The target was the copper chaperone CopZ from Staphylococcus aureus.

Target sequence: MSQEILNVEGMSCGHCKSAVESALNNIDGVTSADVNLENGQVSVQYDDSKVAVSQMKDAIEDQGYDVV

Starting antibody Fv, each chain numbered sequentially: VH: QVQLVESGGGVVRPGRSLRLSCAASGFTLSDYDMNWVRQAPGKGLEWVAYISDDGSTTYYRDSVKGRFTISRDDSKNTLYLQMNSLRTEDTAVYYCARYVYSYDTERRQLVSEAVWGLGTTVTVSS VL: DIVMTQSPLSLSVTPGEPASISCRSSQSLLLPDGLNNLDWYLQKPGHSPQLLIYLASRRLSGVPDRFSGSGSGTEYTLKISRVEAEDVGVYYCMQEYLYRYTFGQGTKLEIK

Modelled complex:
Amino acid sequence: MSQEILNVEGMSCGHCKSAVESALNNIDGVTSADVNLENGQVSVQYDDSKVAVSQMKDAIEDQGYDVV
Amino acid sequence: QVQLVESGGGVVRPGRSLRLSCAASGFTLSDYDMNWVRQAPGKGLEWVAYISDDGSTTYYRDSVKGRFTISRDDSKNTLYLQMNSLRTEDTAVYYCARYVYSYDTERRQLVSEAVWGLGTTVTVSS
Amino acid sequence: DIVMTQSPLSLSVTPGEPASISCRSSQSLLLPDGLNNLDWYLQKPGHSPQLLIYLASRRLSGVPDRFSGSGSGTEYTLKISRVEAEDVGVYYCMQEYLYRYTFGQGTKLEIK
């Protein structure tokens, strides 16, 4: 199991957090996602044989937030 | 069914302490960020404190910072508010609240799953 | 801090008539995903607050369809198409920003 920390802009609220966490957790191979609104970081625990970091970035950006 | 029940309120003199409890049932507290909100007699709602689901992050309204401590004991499924150096201005009904959204796959949108407790009354008077 | 200003602060409505409550925020509540982060609560006499409308216009399950929310940016409105006796209480708008929450002052709805 691997961990990735993504820096994400534009998340300022609880619904933002819920949207991002839900989108990531729906990816097969992601076991957990945790958003910190204060520093804009998203911590993802995942199986790197099933999911690539680019899929995580795409999922976050599909919710309207920019991965930097 | 999802429910939040506060307890520990009472009447105390200024400068004293109280500890409020919020027992959660119908859901696992460790999955959620939690809040305390208060309402002075005849007044509006006022947010007090926030704690993250893992307990690592807390925030407080300025007027209680340094005096109040929000905490959680997930093994007891219970949220706490330790209130020290109480002032008459802290007199209020105190609610614990879950503010959260979840994705509803059938509706294909986020839905609110906000839950409020029943409230417990704190009276600080000389 | 984001300031939430409600108007009117009190209104009396004849049963069956419409009611409208406004909420203005000191900064835009429109988020990058296109949603407006504004909730409406009702606190009935003697009860804890209950959510009615979230994300400006979404009605919580079980809330009657006579309640509707609208608005964007800094201006939001809650409408009750036909006020009933059970609608009596205090209505609050609320926003959340970086783990901090701000409520409007409340609007007391009474039946006359």

All structures and binding outcomes here were computed, and none was checked by experiment.

In round 1, light-chain L98A was predicted to be unfavorable for binding. This CDR-L3 leucine had rested against target S12 and L37, with a backbone-to-backbone hydrogen bond to S12. The mutant could not be placed reliably on the target. Alanine retains the backbone groups, so the likely cost was the missing hydrophobic bulk. The starting design remained the current lead.

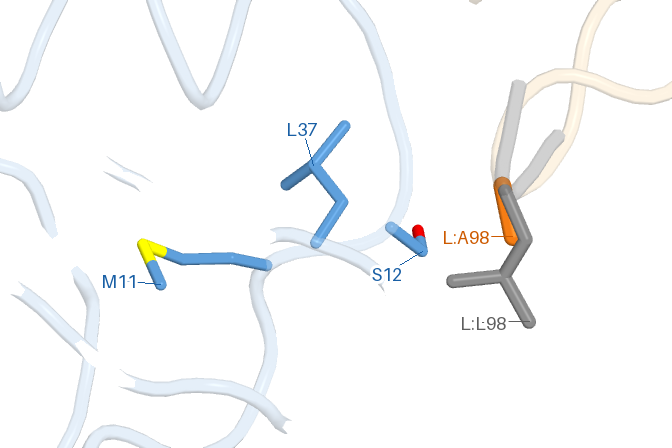
Light-chain L98A beside target M11, S12 and L37, with the old side chain gray, the new one orange and target residues blue. Only one of the repeated predictions is pictured each time, with dashes for its possible hydrogen bonds; a bond that most other predictions lack is treated as absent in the text.

Round 2 tried heavy-chain Y99F + light-chain D33N, and predicted affinity was essentially unchanged. Heavy-chain Y99 in CDR-H3 had only grazed target G14, while light-chain D33 in CDR-L1 had hydrogen-bonded to target H15 and Y65. The pair removed a hydroxyl and a negative charge, but the modelled complex was too uncertain to show the new contacts. The current lead stayed.

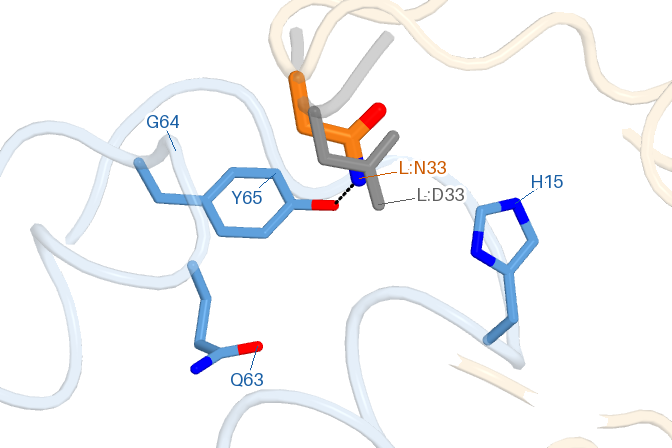
Light-chain D33N with target H15, Q63, G64 and Y65.

In round 3, following light-chain D33N alone, the complex was predicted to be far more stable. The asparagine still lay against target Y65 but gave up both of the aspartate's hydrogen bonds, and target H15 bonded to heavy-chain S112 instead. Light-chain L31, N37 and Y99 lost contacts with target H15, C13 and the L37 backbone, respectively. Partly burying a carboxylate may have cost more than its hydrogen bonds repaid. The comparison also suggested that heavy-chain Y99F had cancelled this gain in round 2. The single mutant became the current lead.

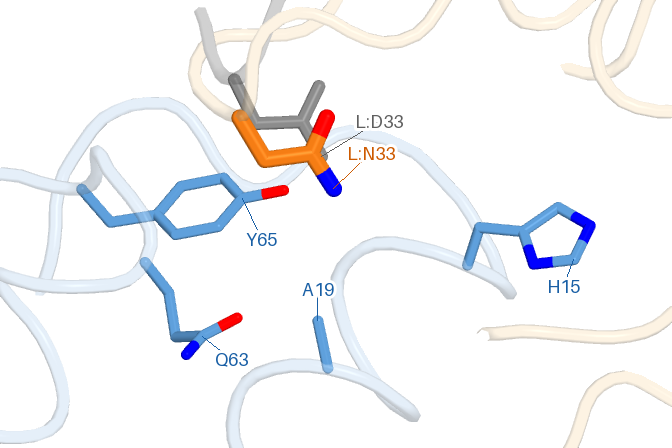
Light-chain D33N with target H15, A19, Q63 and Y65.

Round 4 combined heavy-chain S102G + heavy-chain L110G + light-chain N33D, and the computed consequence was weakened binding. In CDR-H3, position 102 kept its backbone hydrogen bond to target S18, while position 110 exchanged packing against target H15, S18 and A19 for a backbone bond to S18. The restored aspartate took over target H15 from heavy-chain S112. Either the lost leucine or the returning charge could have been responsible, and the set was dropped.

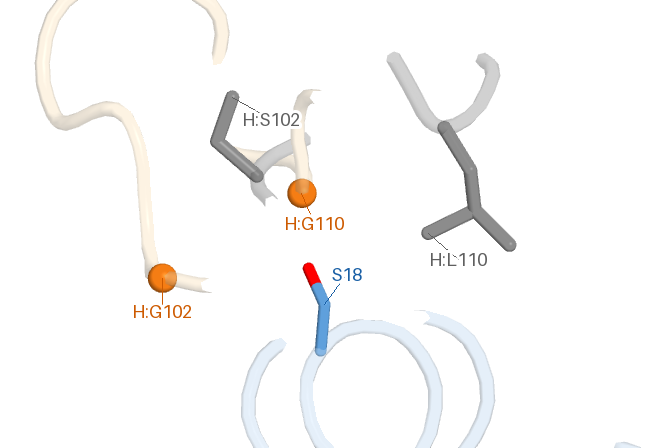
Heavy-chain L110G and S102G near target S18, with the old binder laid onto the new pose.

In round 5, heavy-chain S102G + R107K + V111I made the binder more potent at binding the target, as modelled. All three lay in CDR-H3. Position 102 retained its backbone bond to target S18, position 107 still had no lasting contact, and position 111 still only brushed target H15. The contacts did not explain the gain, and no mutation could be credited alone. All three were carried into the current lead.

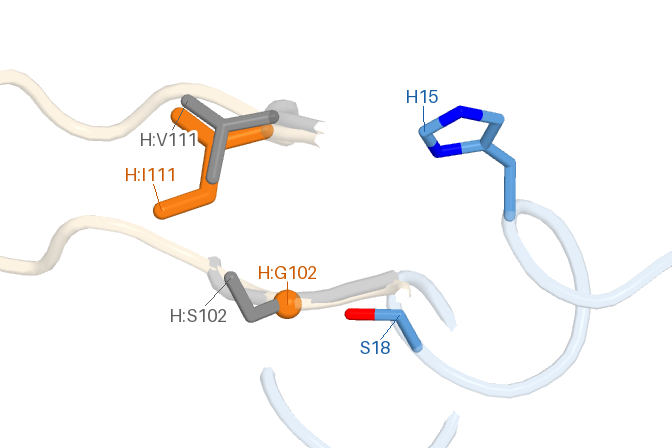
Heavy-chain S102G and V111I with target H15 and S18.

Round 6 set heavy-chain L110I against the current lead, and its predicted binding was far inferior. Isoleucine kept the leucine's contacts with target H15 and A19 but no longer covered S18, and light-chain Y99 came away from target G14. New hydrogen bonds from the heavy-chain Y101 backbone to target S18 and from light-chain N37 to target H15 did not compensate. Isoleucine is as large as leucine but branches nearer the backbone, so this helical surface appeared sensitive to shape. Leucine was retained.

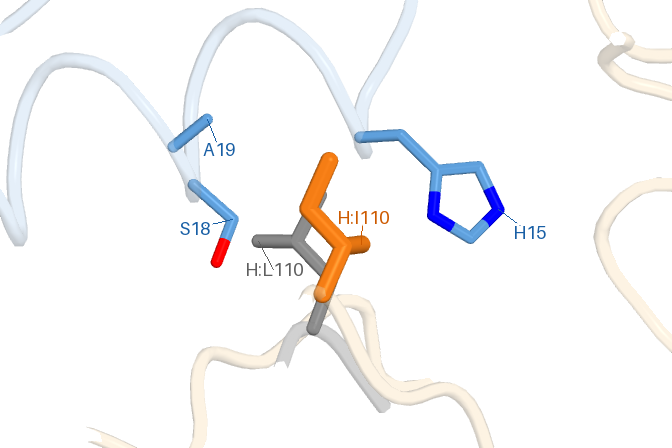
Heavy-chain L110I with target H15, S18 and A19.

In round 7, heavy-chain L110P + light-chain P32S was computed to be unfavorable for binding. Proline at heavy-chain 110 merely skimmed target H15, and heavy-chain Y103 picked up contacts with target S18 and A19. In CDR-L1, the serine preserved packing against target G10 and Y65 and added a hydrogen bond to the G10 backbone. Losing the leucine's fit seemed the likelier cause, although the mutations were not separated. Neither was kept.

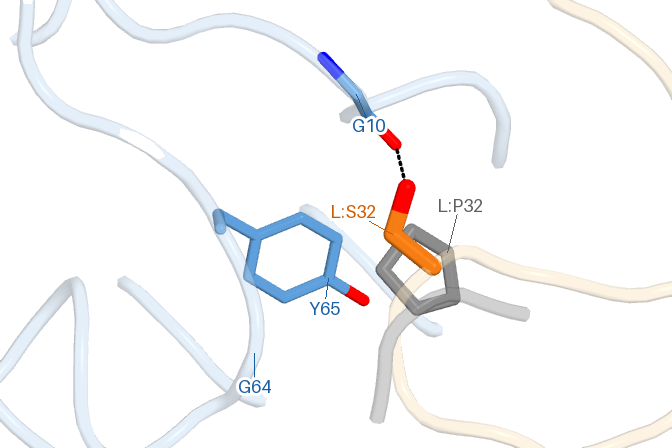
Light-chain P32S with target G10, G64 and Y65.

In round 8, predicted affinity after light-chain Y97H was about the same. The CDR-L3 tyrosine had leaned on target S12, which the smaller, more polar histidine scarcely reached. That side-chain contact therefore appeared to contribute little. The current lead kept its tyrosine.

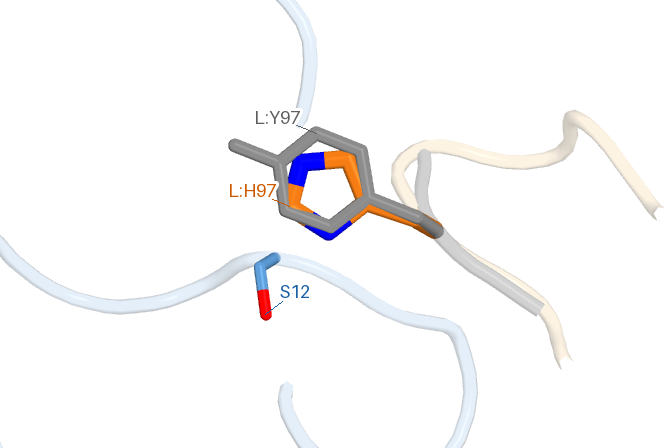
Light-chain Y97H beside target S12.

Round 9 introduced heavy-chain T58S + heavy-chain G102S + light-chain N33D, after which the modelled complex was far less stable. Heavy-chain position 58 in CDR-H2 had no persistent target contact with either residue, while position 102 lost its backbone bond to target S18. The aspartate again hydrogen-bonded to target H15 and Y65, and heavy-chain Y101 and L110 lost their packing against target G14 and A19, respectively. The result fitted a penalty for charge at light-chain 33, though the CDR-H3 change may have shared the blame. The set was discarded.

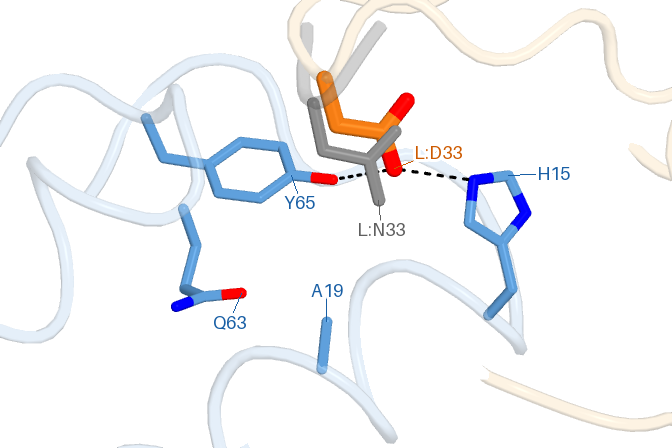
Light-chain N33D with target H15, A19, Q63 and Y65.

In round 10, the predicted consequence of heavy-chain L110G + light-chain N33D + light-chain Y97H was greatly weakened binding. Glycine left only glancing contacts with target S18 and S22, the aspartate bonded to target H15, and the histidine hardly met target S12. Heavy-chain Y99 and Y103 found new contacts at target G14 and N25 without rescuing the design. Since light-chain Y97H had been neutral alone, the other two mutations were the likelier causes. The current lead was unchanged.

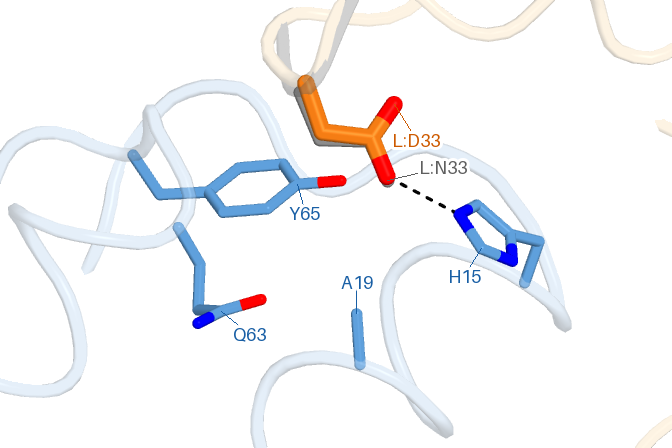
Light-chain N33D shown among target H15, A19, Q63 and Y65.

In round 11, light-chain N33M + Y99W was predicted to make the Fv a more potent binder. Methionine lay against target Q63, where asparagine had contacted Y65. In CDR-L3, tryptophan kept the tyrosine's contacts with target G14 and L37 and also reached K17, whose long aliphatic stem can suit a broad ring. Light-chain R100 gained a salt bridge to target E38, while light-chain L31 and P32 left target C16 and G10. Either mutation could have supplied the gain, and both entered the current lead.

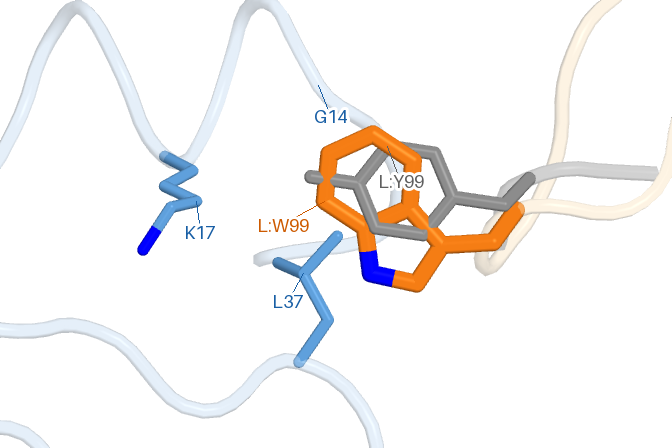
Light-chain Y99W with target G14, K17 and L37.

Round 12 compared light-chain M33W with the current lead, and computed binding was practically indistinguishable. The tryptophan replaced packing against target Q63 with a hydrogen bond to the target D62 backbone, and light-chain P32 took up the Q63 contact. Target E38 lost its salt bridge to light-chain R100 but gained contacts with heavy-chain T57 and light-chain W99. Light-chain 33 seemed to have room for quite different uncharged side chains. Methionine stayed.

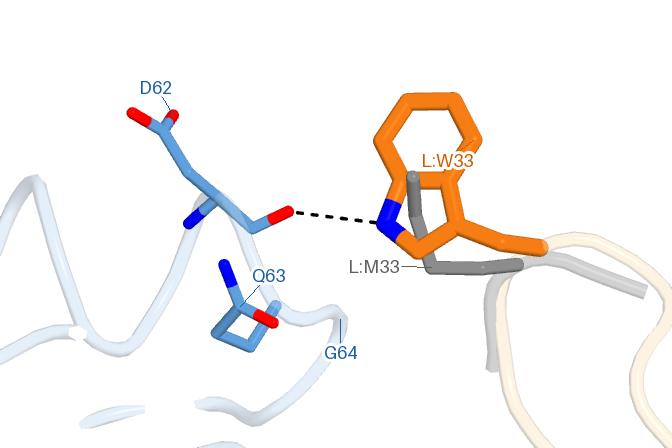
Light-chain M33W with target D62, Q63 and G64.

In round 13, light-chain P32H + W99Q was unfavorable for predicted binding. The histidine kept the proline's contact with target Y65, left G64, and both touched G10 and hydrogen-bonded to its backbone. Glutamine held on to target L37 but lost G14 and K17. Light-chain M33 also shifted from target Q63 to H15 and C16, and heavy-chain Y59 released target E38. Loss of the aromatic surface was a plausible cause, as was replacing a rigid proline in CDR-L1. The pair was not kept.

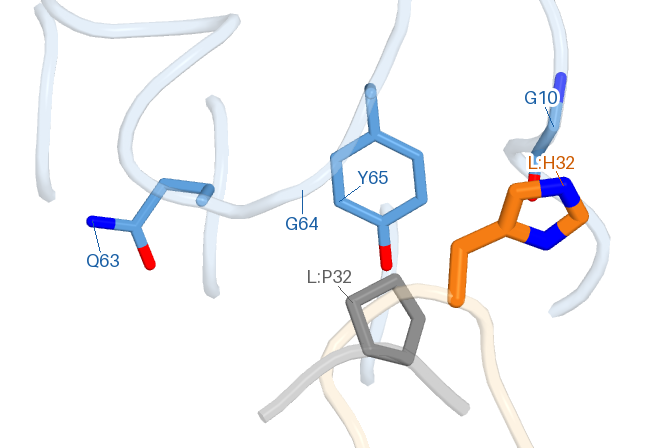
Light-chain P32H with target G10, Q63, G64 and Y65.

In round 14, following heavy-chain Y103L + light-chain N37L, the complex was expected to be far less stable. The CDR-H3 tyrosine had rested on target S22, and the CDR-L1 asparagine had sat at the fringe of target C13 and H15. No trustworthy binding geometry emerged for the mutant. Leucine may have suited these fairly polar surroundings poorly, but the cause remained unresolved. Both mutations were dropped.

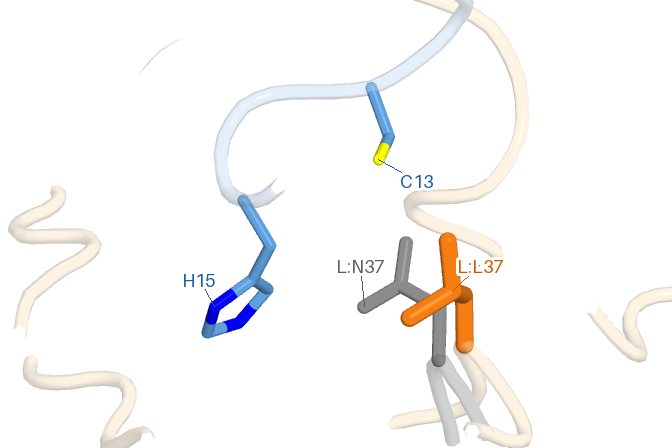
Light-chain N37L with target C13 and H15.

Round 15 tried heavy-chain Y99F + light-chain Y97H + light-chain W99Y, and the modelled consequence was roughly preserved binding. Heavy-chain position 99 had no stable target contact before or after, and the histidine again loosened contact with target S12. Tyrosine at light-chain 99 covered target G14 and L37 but not K17, and target E38 lost both heavy-chain Y59 and light-chain R100. Those K17 and E38 contacts thus appeared dispensable in this combination. The current lead was retained.

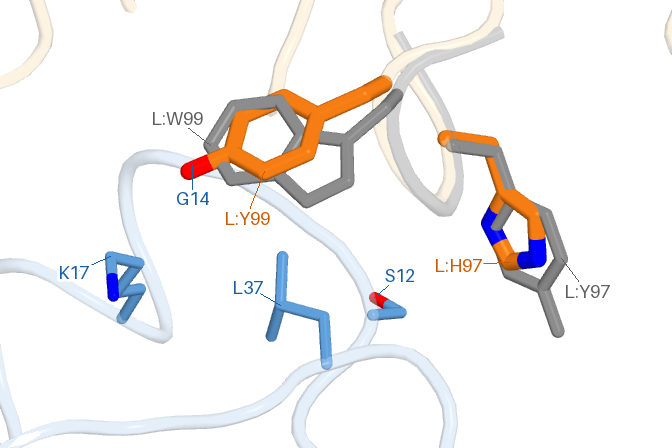
Light-chain W99Y and Y97H with target S12, G14, K17 and L37.

In round 16, heavy-chain Y101N + light-chain N37Q rendered the binder far less potent in predicted binding. The CDR-H3 tyrosine had covered target G14 and H15, while the light-chain asparagine had made only faint contact with target C13 and H15. The mutant's position on the target was too uncertain to interpret. Removing the ring may have uncovered the start of the helix, or the longer glutamine may have crowded it. Neither mutation was adopted.

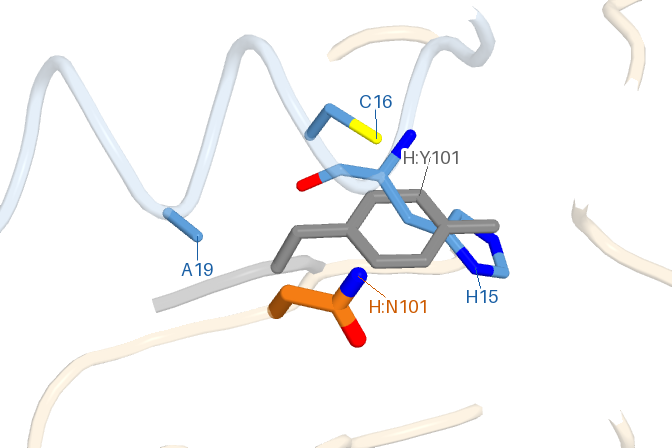
Heavy-chain Y101N near target H15, C16 and A19, with the old binder laid onto the new pose.

The best design overall came from round 11 and carried heavy-chain S102G + R107K + V111I and light-chain D33M + Y99W. It was predicted to bind far better than the start, and its interface was modelled with confidence.

Final sequence: VH: QVQLVESGGGVVRPGRSLRLSCAASGFTLSDYDMNWVRQAPGKGLEWVAYISDDGSTTYYRDSVKGRFTISRDDSKNTLYLQMNSLRTEDTAVYYCARYVYGYDTEKRQLISEAVWGLGTTVTVSS VL: DIVMTQSPLSLSVTPGEPASISCRSSQSLLLPMGLNNLDWYLQKPGHSPQLLIYLASRRLSGVPDRFSGSGSGTEYTLKISRVEAEDVGVYYCMQEYLWRYTFGQGTKLEIK

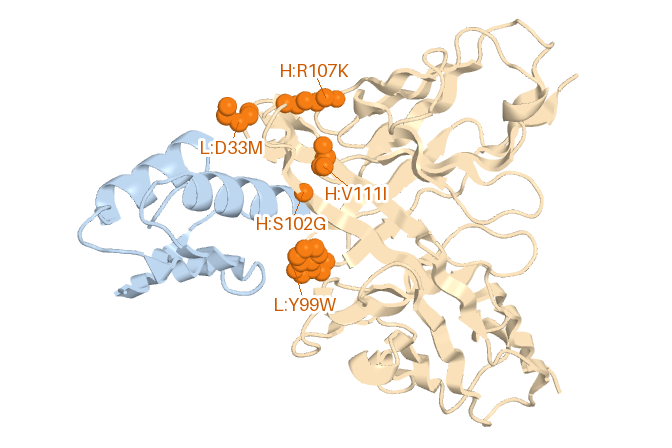
The whole final complex, with the target pale blue, the binder pale orange and side chains that differ from the start as orange spheres.

Taken together, the predictions favored a binder that fitted closely over target S12 through S22 and the nearby L37. Single mutations supported leucine at heavy-chain 110, against target S18 and A19, and at light-chain 98, against target S12 and L37. Combined mutations pointed less firmly to aromatic rings at heavy-chain 101 over target G14 and H15, at heavy-chain 103 by target S22, and at light-chain 99 over target G14 and L37, where tyrosine or tryptophan could serve. Similarly indirect evidence favored heavy-chain G102, with its backbone bond to target S18, and keeping light-chain P32 and N37.

At light-chain 33, near target Q63 and Y65, the predictions favored an uncharged side chain, with asparagine, methionine and tryptophan all accommodated. They argued against aspartate there, against trimming light-chain L98, and against replacing heavy-chain L110 even with isoleucine. Added hydrogen bonds often accompanied poorer predicted binding, so they were a weak reason to give up well-fitted packing.